# Designing a minibinder for a Pseudorhodoferax protein-tyrosine-phosphatase

## The starting design

The starting design is a helical minibinder of 72 residues that rests against a protein-tyrosine-phosphatase from Pseudorhodoferax, mainly through helices 3 and 5. All structures here are models, and every effect on binding is computed rather than measured.

Target sequence: MFERILLVCTGNICRSPLAEAMVRLQLAEDGRAATAQVRSAGTKAIPGKPADETVLFVARTQPTLAASLQSHRSQSIDRTLTWWADLILVMETHHARSVLKLDPTARGKIHLMGAGLGQSIPDPYLKHETVYREVHNLIAASVASWRHKINN

Starting binder sequence: SRSIAVRAADVFVENEGDPKALADFLIENGLTEDEMLDVKDSKEFLGRLQKRGALEYIYHLDSVVAAFEAAQ

Modelled complex:
């Protein structure tokens, strides 16, 4: 069972904010909103940026998810966040490498978001909207694949 | 002469953040995947991007990794 979950990508504007919003919604559905906390960060973020406009556009058909995303402001990962987390979910293996260089003690907490699907989660940034929809669906399936471990 | 990290940042800026241009530069200079990952994450590379007003090109870096790996 995990209580403090950190989602990590590079910029904290496309993949990790979406994953954070989805995990938060799933935790609420599972009755975990009072006991579990979710955050996201980027290995190379420009602080204070909103979620990517195309990410928000794709999410518009899911109003609760879209509302959660609209409040997102990007942040850089730091050791305060890695010490806080008991589970760190990264989109690609090179993100794991970056987190380990920042905090070598985090090794046992770091897992691929897409591990249950047998794949990484590619970066949709500035690609066609269909790529954004594919990544959205991969993240949703990945969040679902973690549900049992997060709750047990 | 400039380090590989500064040269990489300058190539990136001079090519308007094109991921393939940076990946090709790194391959032409014989970098391994681990060395490419070290360069793209280095303070020297990122500091050079910032100094040249190009810090927003950090959003292109995962496409650089993908382009580098695809060429292997």
């Amino acid at each position: 069972m995990f209580e403090r979950i950190l989602l990590v990508c590079t910029g904290n504007i496309c993949r990790s904010p979406l994953a954070e919003a989805m995990v938060r919604l799933q935790l609420a559905e599972d009755g975990r909103a009072a006991t579990a906390q979710v955050r996201s960060a980027g290995t190379k973020a420009i602080p204070g940026k909103p979620a990517d406009e195309t990410v928000l556009f794709v999410a518009r058909t899911q109003p609760t998810l879209a509302a959660s995303l609209q409040s997102h402001r990007s942040q850089s990962i730091d050791r305060t966040l890695t010490w806080w987390a008991d589970l760190i979910l990264v989109m690609e293996t090179h993100h794991a490498r970056s987190v380990l260089k920042l905090d070598p003690t985090a090794r046992g907490k770091i897992h691929l978001m897409g591990a249950g699907l047998g794949q990484s989660i590619p970066d949709p940034y500035l690609k066609h909207e269909t790529v954004y929809r594919e990544v959205h669906n991969l993240i949703a399936a990945s969040v679902a694949s973690w549900r049992h471990k997060i709750n047990n | 002469s400039r380090s590989i990290a500064v040269r990489a940042a300058d190539v990136f800026v001079e090519n308007e953040g094109d991921p393939k241009a940076l990946a090709d530069f790194l391959i032409e200079n014989g970098l391994t995947e681990d060395e490419m990952l070290d360069v793209k994450d280095s303070k020297e590379f990122l500091g050079r991007l910032q100094k040249r007003g190009a810090l927003e090109y950090i959003y292109h870096l995962d496409s650089v990794v993908a382009a580098f790996e695809a060429a292997q």

On binder helix 3, Asp34 forms a salt bridge with target Arg97, and Asp38 with Arg97 and Lys101. Leu37 lies against target His94 and Arg97, while Asp41 touches target Lys44 and hydrogen-bonds to Ser98. Leu46 of binder helix 4 also meets Lys44.

On helix 5, binder Leu55, Ile58 and Tyr59 gather around target Ile46, and Tyr59 and His60 touch target Tyr125. Binder Asp62 pairs with target Arg15 and hydrogen-bonds to Thr10 and His95, close to the target's acidic Glu92 and Asp123. Binder Val65 touches target His94.

Substitutions are all in the binder. Each mutant is made from, and compared with, the parent sequence, meaning the best design so far.

## Helix 5 and the target's loops

What does D38Q+L55Y+Y59D do across helices 3 and 5?

Result: The mutant is strongly disfavored by the calculation, which finds no reliable placement for it. Gln38 lacks the charge that paired with target Arg97 and Lys101, Tyr55 adds bulk beside target Ile46, and Asp59 replaces a ring that covered target Gly11, Ile13, Ile46 and Tyr125. Any of these could be responsible.

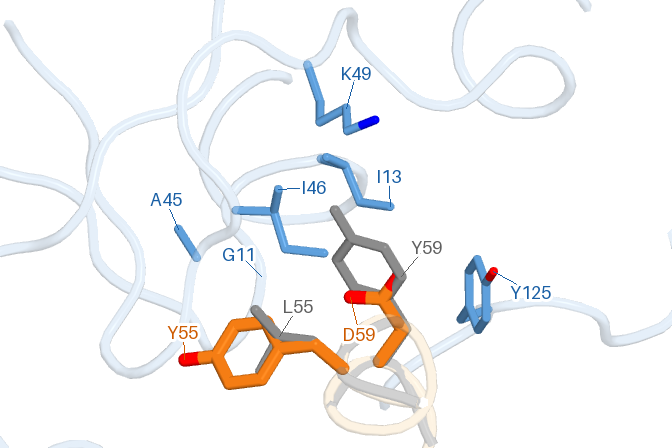
Y59D and L55Y are overlaid on the parent pose near target Ile13, Ile46 and Tyr125, with old side chains gray, new ones orange and target residues blue. These views use one predicted model apiece and draw its polar contacts as dashes; only those that persist from model to model count as bonds in the text.

How does H60F, on helix 5, fare?

Result: Predicted binding is greatly reduced. Histidine touched target Tyr125, and phenylalanine might seem a natural partner for that ring, yet the mutant has no dependable bound pose. The contacts do not say why.

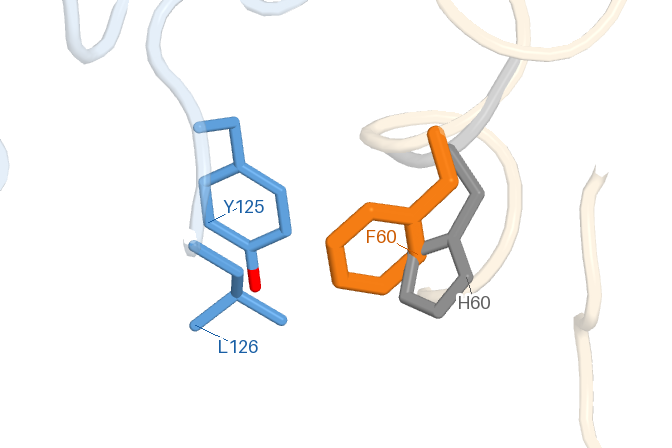
H60F is overlaid on the parent pose beside target Tyr125 and Leu126.

What about V6A+L26F+H60F, which also alters helices 1 and 2?

Result: The calculation favors this mutant, and it becomes the parent sequence. Phe60 keeps the contact with target Tyr125 and extends to Leu126, a suitable nonpolar neighbor, while binder Glu56 now meets target Ile46. Positions 6 and 26 make no lasting contact with the target before or after. Since H60F alone was disfavored, one or both presumably help indirectly, perhaps through the binder's fold.

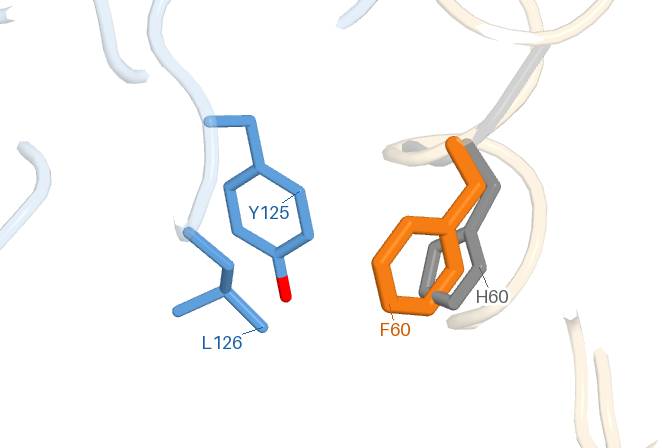
H60F appears with target Tyr125 and Leu126.

How does D41F+I58A+F60M affect helices 3 and 5?

Result: Predicted binding is sharply reduced, and no convincing complex emerges. Phe41 cannot make the aspartate's hydrogen bond to target Ser98. Ala58 offers much less surface to target Lys44, Ala45 and Ile46, and Met60 removes the ring beside target Tyr125 and Leu126. Their separate effects are unknown.

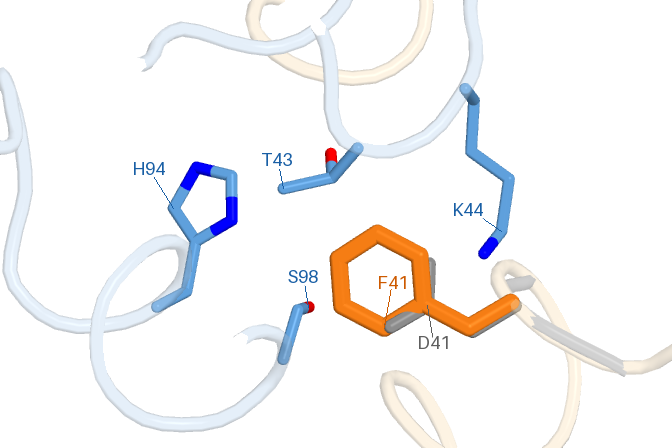
D41F is overlaid on the parent pose among target Thr43, Lys44, His94 and Ser98.

What happens with I58E, on helix 5?

Result: It is heavily disfavored by the calculation, leaving the binder's position uncertain. Isoleucine lay along target Lys44, Ala45 and Ile46. Glutamate could in principle pair with the lysine, but the likelier reading is that this spot needs nonpolar packing and makes a charge costly to bury.

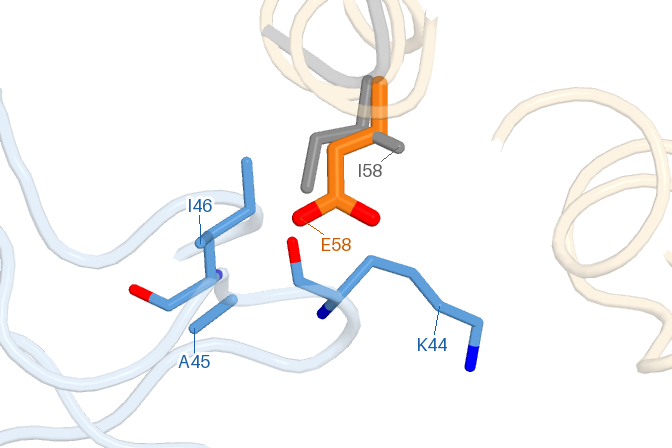
I58E is overlaid on the parent pose against target Lys44, Ala45 and Ile46.

## Helix 3 and the Tyr125 loop

What is the effect of L37F, on helix 3?

Result: Predicted binding is much reduced. Like leucine, Phe37 contacts target His94 and Arg97. However, binder Asp34 loses its backbone hydrogen bond with target Arg97, binder Asp41 its hydrogen bond to target Ser98, and binder Val65 its contact with His94. The larger ring seems to disturb the fit of its neighbors.

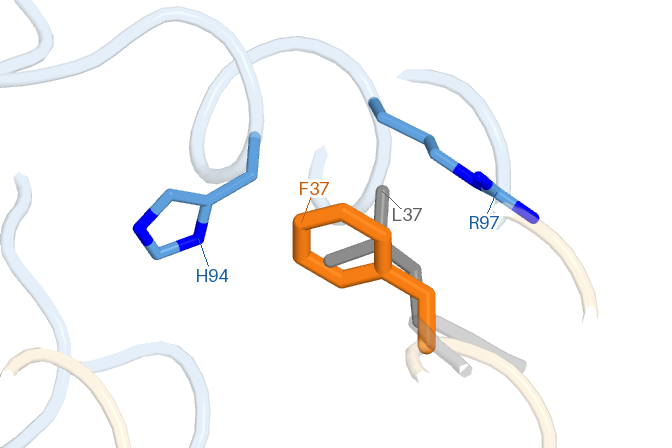
L37F is shown with target His94 and Arg97.

What does F60H do in a parent sequence carrying Ala6 and Phe26?

Result: The calculation strongly disfavors it. His60 still touches target Tyr125 but no longer Leu126. The earlier gain therefore depends on the combination, since neither H60F nor V6A+L26F delivers it alone.

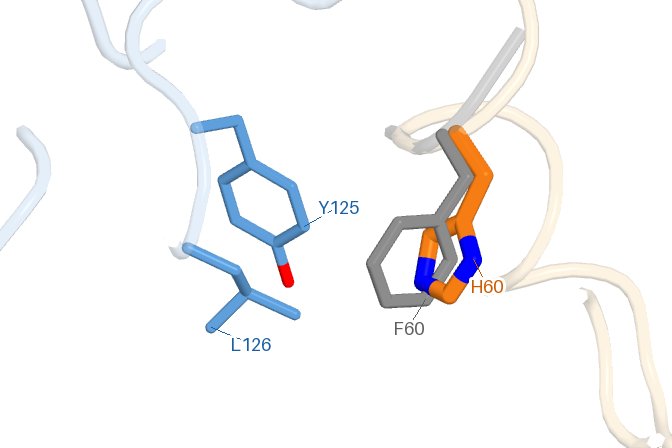
F60H is drawn beside target Tyr125 and Leu126.

How does K40L, on helix 3, compare?

Result: Predicted binding is improved, and Leu40 enters the parent sequence. Lysine only grazed target His94, and leucine only grazes target Lys44, so the main changes lie nearby. Binder Asp41 trades simple packing against Lys44 for salt bridges with target Lys44 and Lys101. Binder Leu61 gains contact with Lys44, while Val65 leaves target His94. Removing a positive charge next to Asp41 plausibly frees it to pair with the target's lysines.

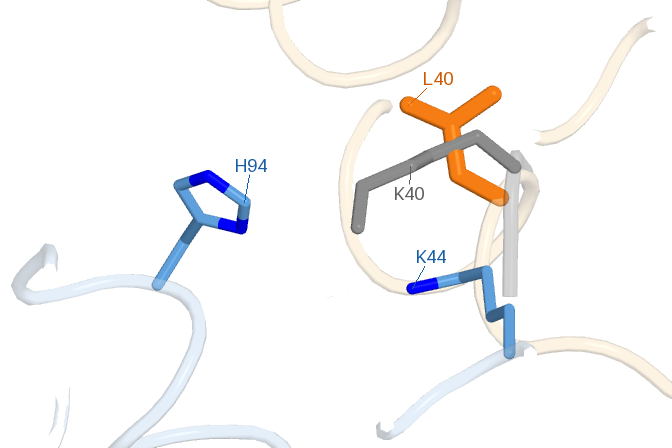
K40L is shown near target Lys44 and His94.

## Helix 5 and the target's basic residues

What comes of L55Q+Y59W+F60R, all on helix 5?

Result: Predicted binding is essentially unchanged, so the parent sequence stays. Gln55 still meets target Ile46. Trp59 keeps target Ile13, Ile46 and Tyr125, giving up Gly11 and reaching Lys49. Arg60 lies against target Tyr125 and Leu126 as phenylalanine did, and binder Val65 regains target His94. Similar surface stays covered, which may explain the tolerance, although gains and losses could cancel.

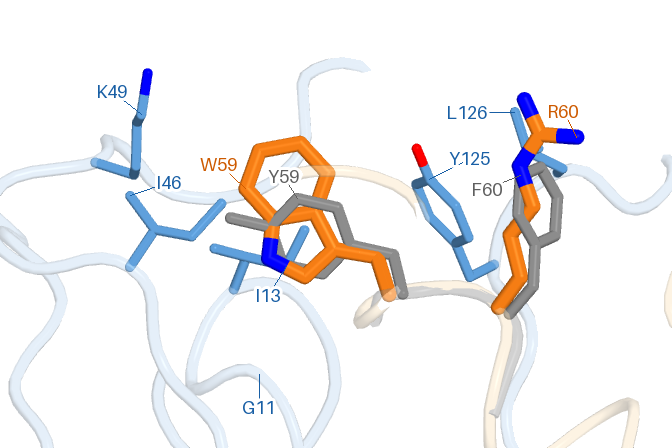
Y59W and F60R appear with target Ile13, Ile46, Lys49, Tyr125 and Leu126.

What does S63D do on the same helix?

Result: The calculation shows no clear preference, and the substitution is not kept. Serine only brushed target Lys127, whereas aspartate forms a salt bridge with it. Such pairs can add little when water solvates the separate charges about as well.

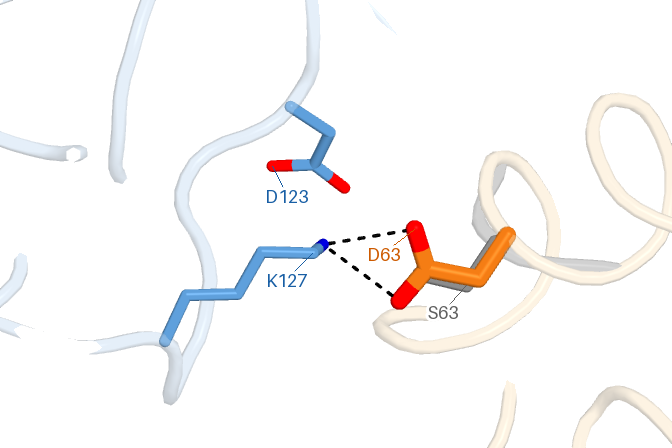
S63D is shown with target Asp123 and Lys127.

How does D41K, on helix 3, turn out?

Result: Predicted binding is severely reduced, with no trustworthy bound arrangement. Aspartate paired with target Lys44 and Lys101 and hydrogen-bonded to Ser98. Lysine removes that attraction and probably repels the same basic residues.

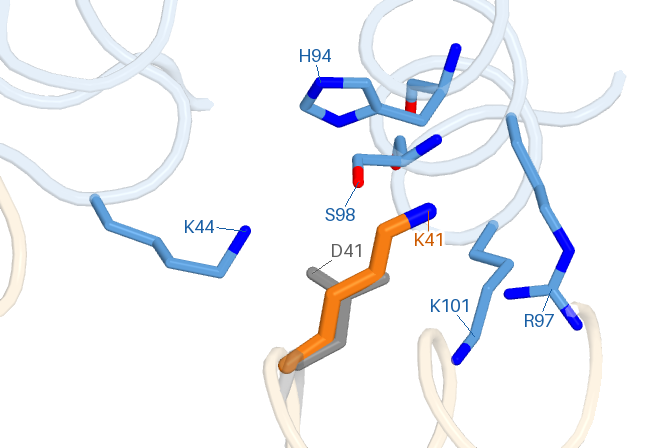
D41K is overlaid on the parent pose near target Lys44, Arg97, Ser98 and Lys101.

And L37M, a turn earlier on that helix?

Result: This mutant is disfavored by the calculation. Met37 keeps leucine's contacts with target His94 and Arg97, but binder Asp41 loses its salt bridge to target Lys101, and binder Asp62 loses a hydrogen bond that the parent makes to His94. Together with L37F, this suggests that leucine's compact, branched shape helps seat the surrounding polar contacts.

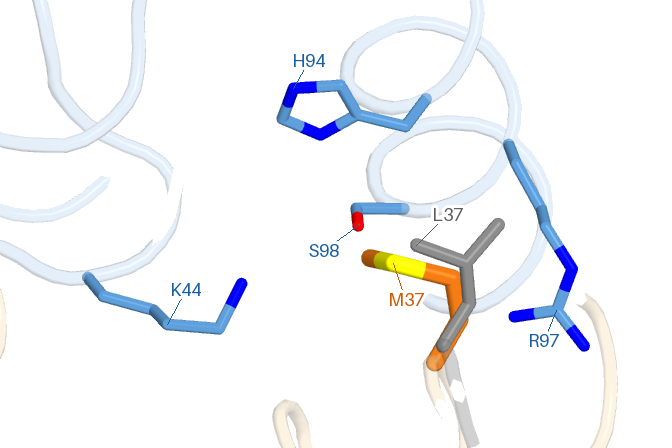
L37M is drawn among target Lys44, His94, Arg97 and Ser98.

## Around target Tyr125 and Ile46

What follows from F60Q, on helix 5?

Result: Predicted binding stays about level, and Phe60 is retained. Glutamine touches target Tyr125 but not Leu126. In this parent sequence, neither an aromatic ring at position 60 nor the Leu126 contact appears necessary.

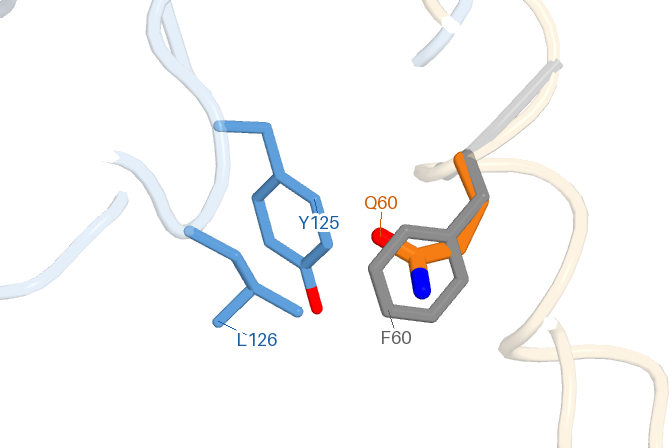
F60Q appears beside target Tyr125 and Leu126.

How does D34I+E56R+I58V, spanning helices 3 and 5, fare?

Result: The mutant is neither favored nor disfavored by the calculation and is set aside. Ile34 rests against target Arg97 without the former salt bridge and backbone hydrogen bond. Arg56 only skims target Ile46, where glutamate packed. Val58 loses target Ala45 but holds Lys44 and Ile46, consistent with a branched nonpolar residue suiting this spot. No individual effect is isolated.

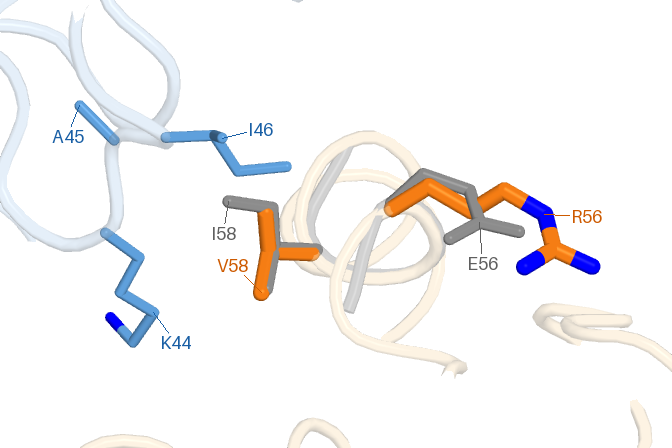
I58V and E56R are shown with target Lys44, Ala45 and Ile46.

What does F60H do in a parent sequence carrying Leu40?

Result: Predicted binding is practically unchanged, and Phe60 stays. Histidine again keeps target Tyr125 and loses Leu126. The same substitution was strongly disfavored with Lys40 present, so K40L appears to make the interface less dependent on position 60.

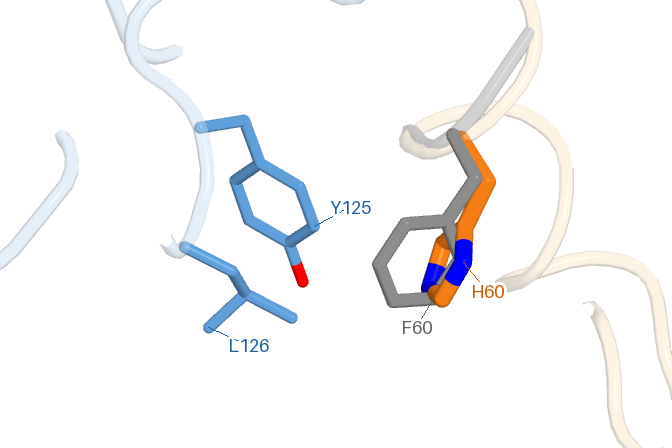
F60H is shown next to target Tyr125 and Leu126.

What is the effect of G47S, on helix 4?

Result: The calculation rates it about equal to the parent sequence, which is kept. Neither glycine nor serine holds a contact with the target. Binder Val65 returns to target His94, with no evident benefit.

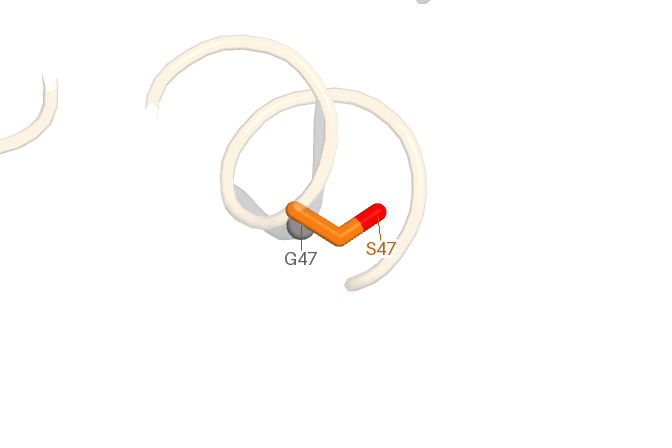
G47S is shown with no target residue close enough to draw.

How does L55M, on helix 5, compare?

Result: Predicted binding shows little change, and Leu55 remains. Methionine lies against target Ile46 as leucine does, so either nonpolar side chain seems able to supply this contact.

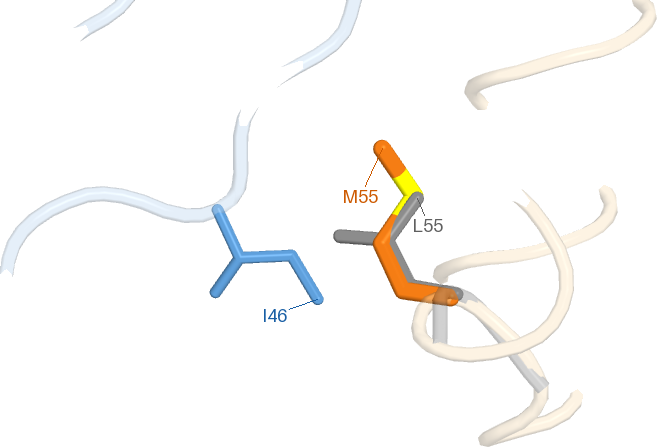
L55M is drawn beside target Ile46.

## The complete interface

The best design carries V6A+L26F+K40L+H60F. Its predicted binding is greatly improved over the start, and its interface is modeled with confidence.

Final binder sequence: SRSIAARAADVFVENEGDPKALADFFIENGLTEDEMLDVLDSKEFLGRLQKRGALEYIYFLDSVVAAFEAAQ

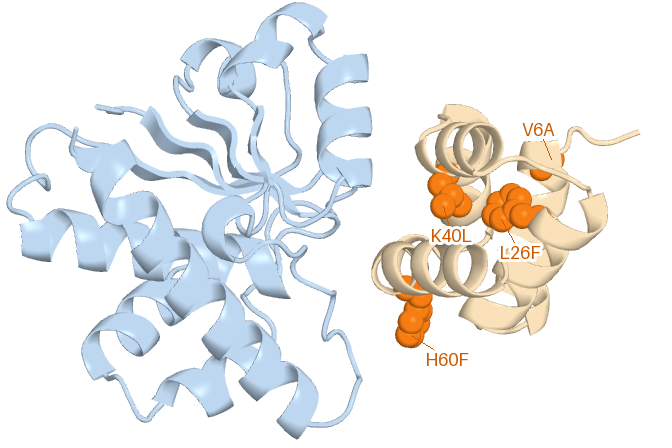
The whole final complex shows the target in pale blue and the binder in pale orange, with side chains that differ from the start as orange spheres.

On helix 3, the predictions favor acidic residues facing the target's basic patch. Binder Asp41 has the clearest support, joining target Lys44, Lys101 and Ser98, and its neighbor at position 40 does better as leucine than lysine. Asp34 and Asp38 pair with target Arg97, though neither is tested alone and Asp34 is replaceable in one combination. Position 37 favors leucine against target His94 and Arg97.

On helix 5, the predictions favor a branched nonpolar residue at position 58 against the target's Lys44 to Ile46 loop, and are consistent with a large aromatic at 59 across target Ile13, Ile46 and Tyr125. Binder Asp62 holds a polar network with target Arg15, Thr10, His94 and His95, but is never varied. Position 55 accepts leucine or methionine. Position 60 depends on context: phenylalanine is favored alongside Ala6 and Phe26, while glutamine and histidine do about as well once Leu40 is present.

The calculations argue against a positive charge at binder position 41, glutamate at 58, and phenylalanine or methionine at 37. They also caution against counting on an extra salt bridge, such as that of binder Asp63, to improve predicted binding.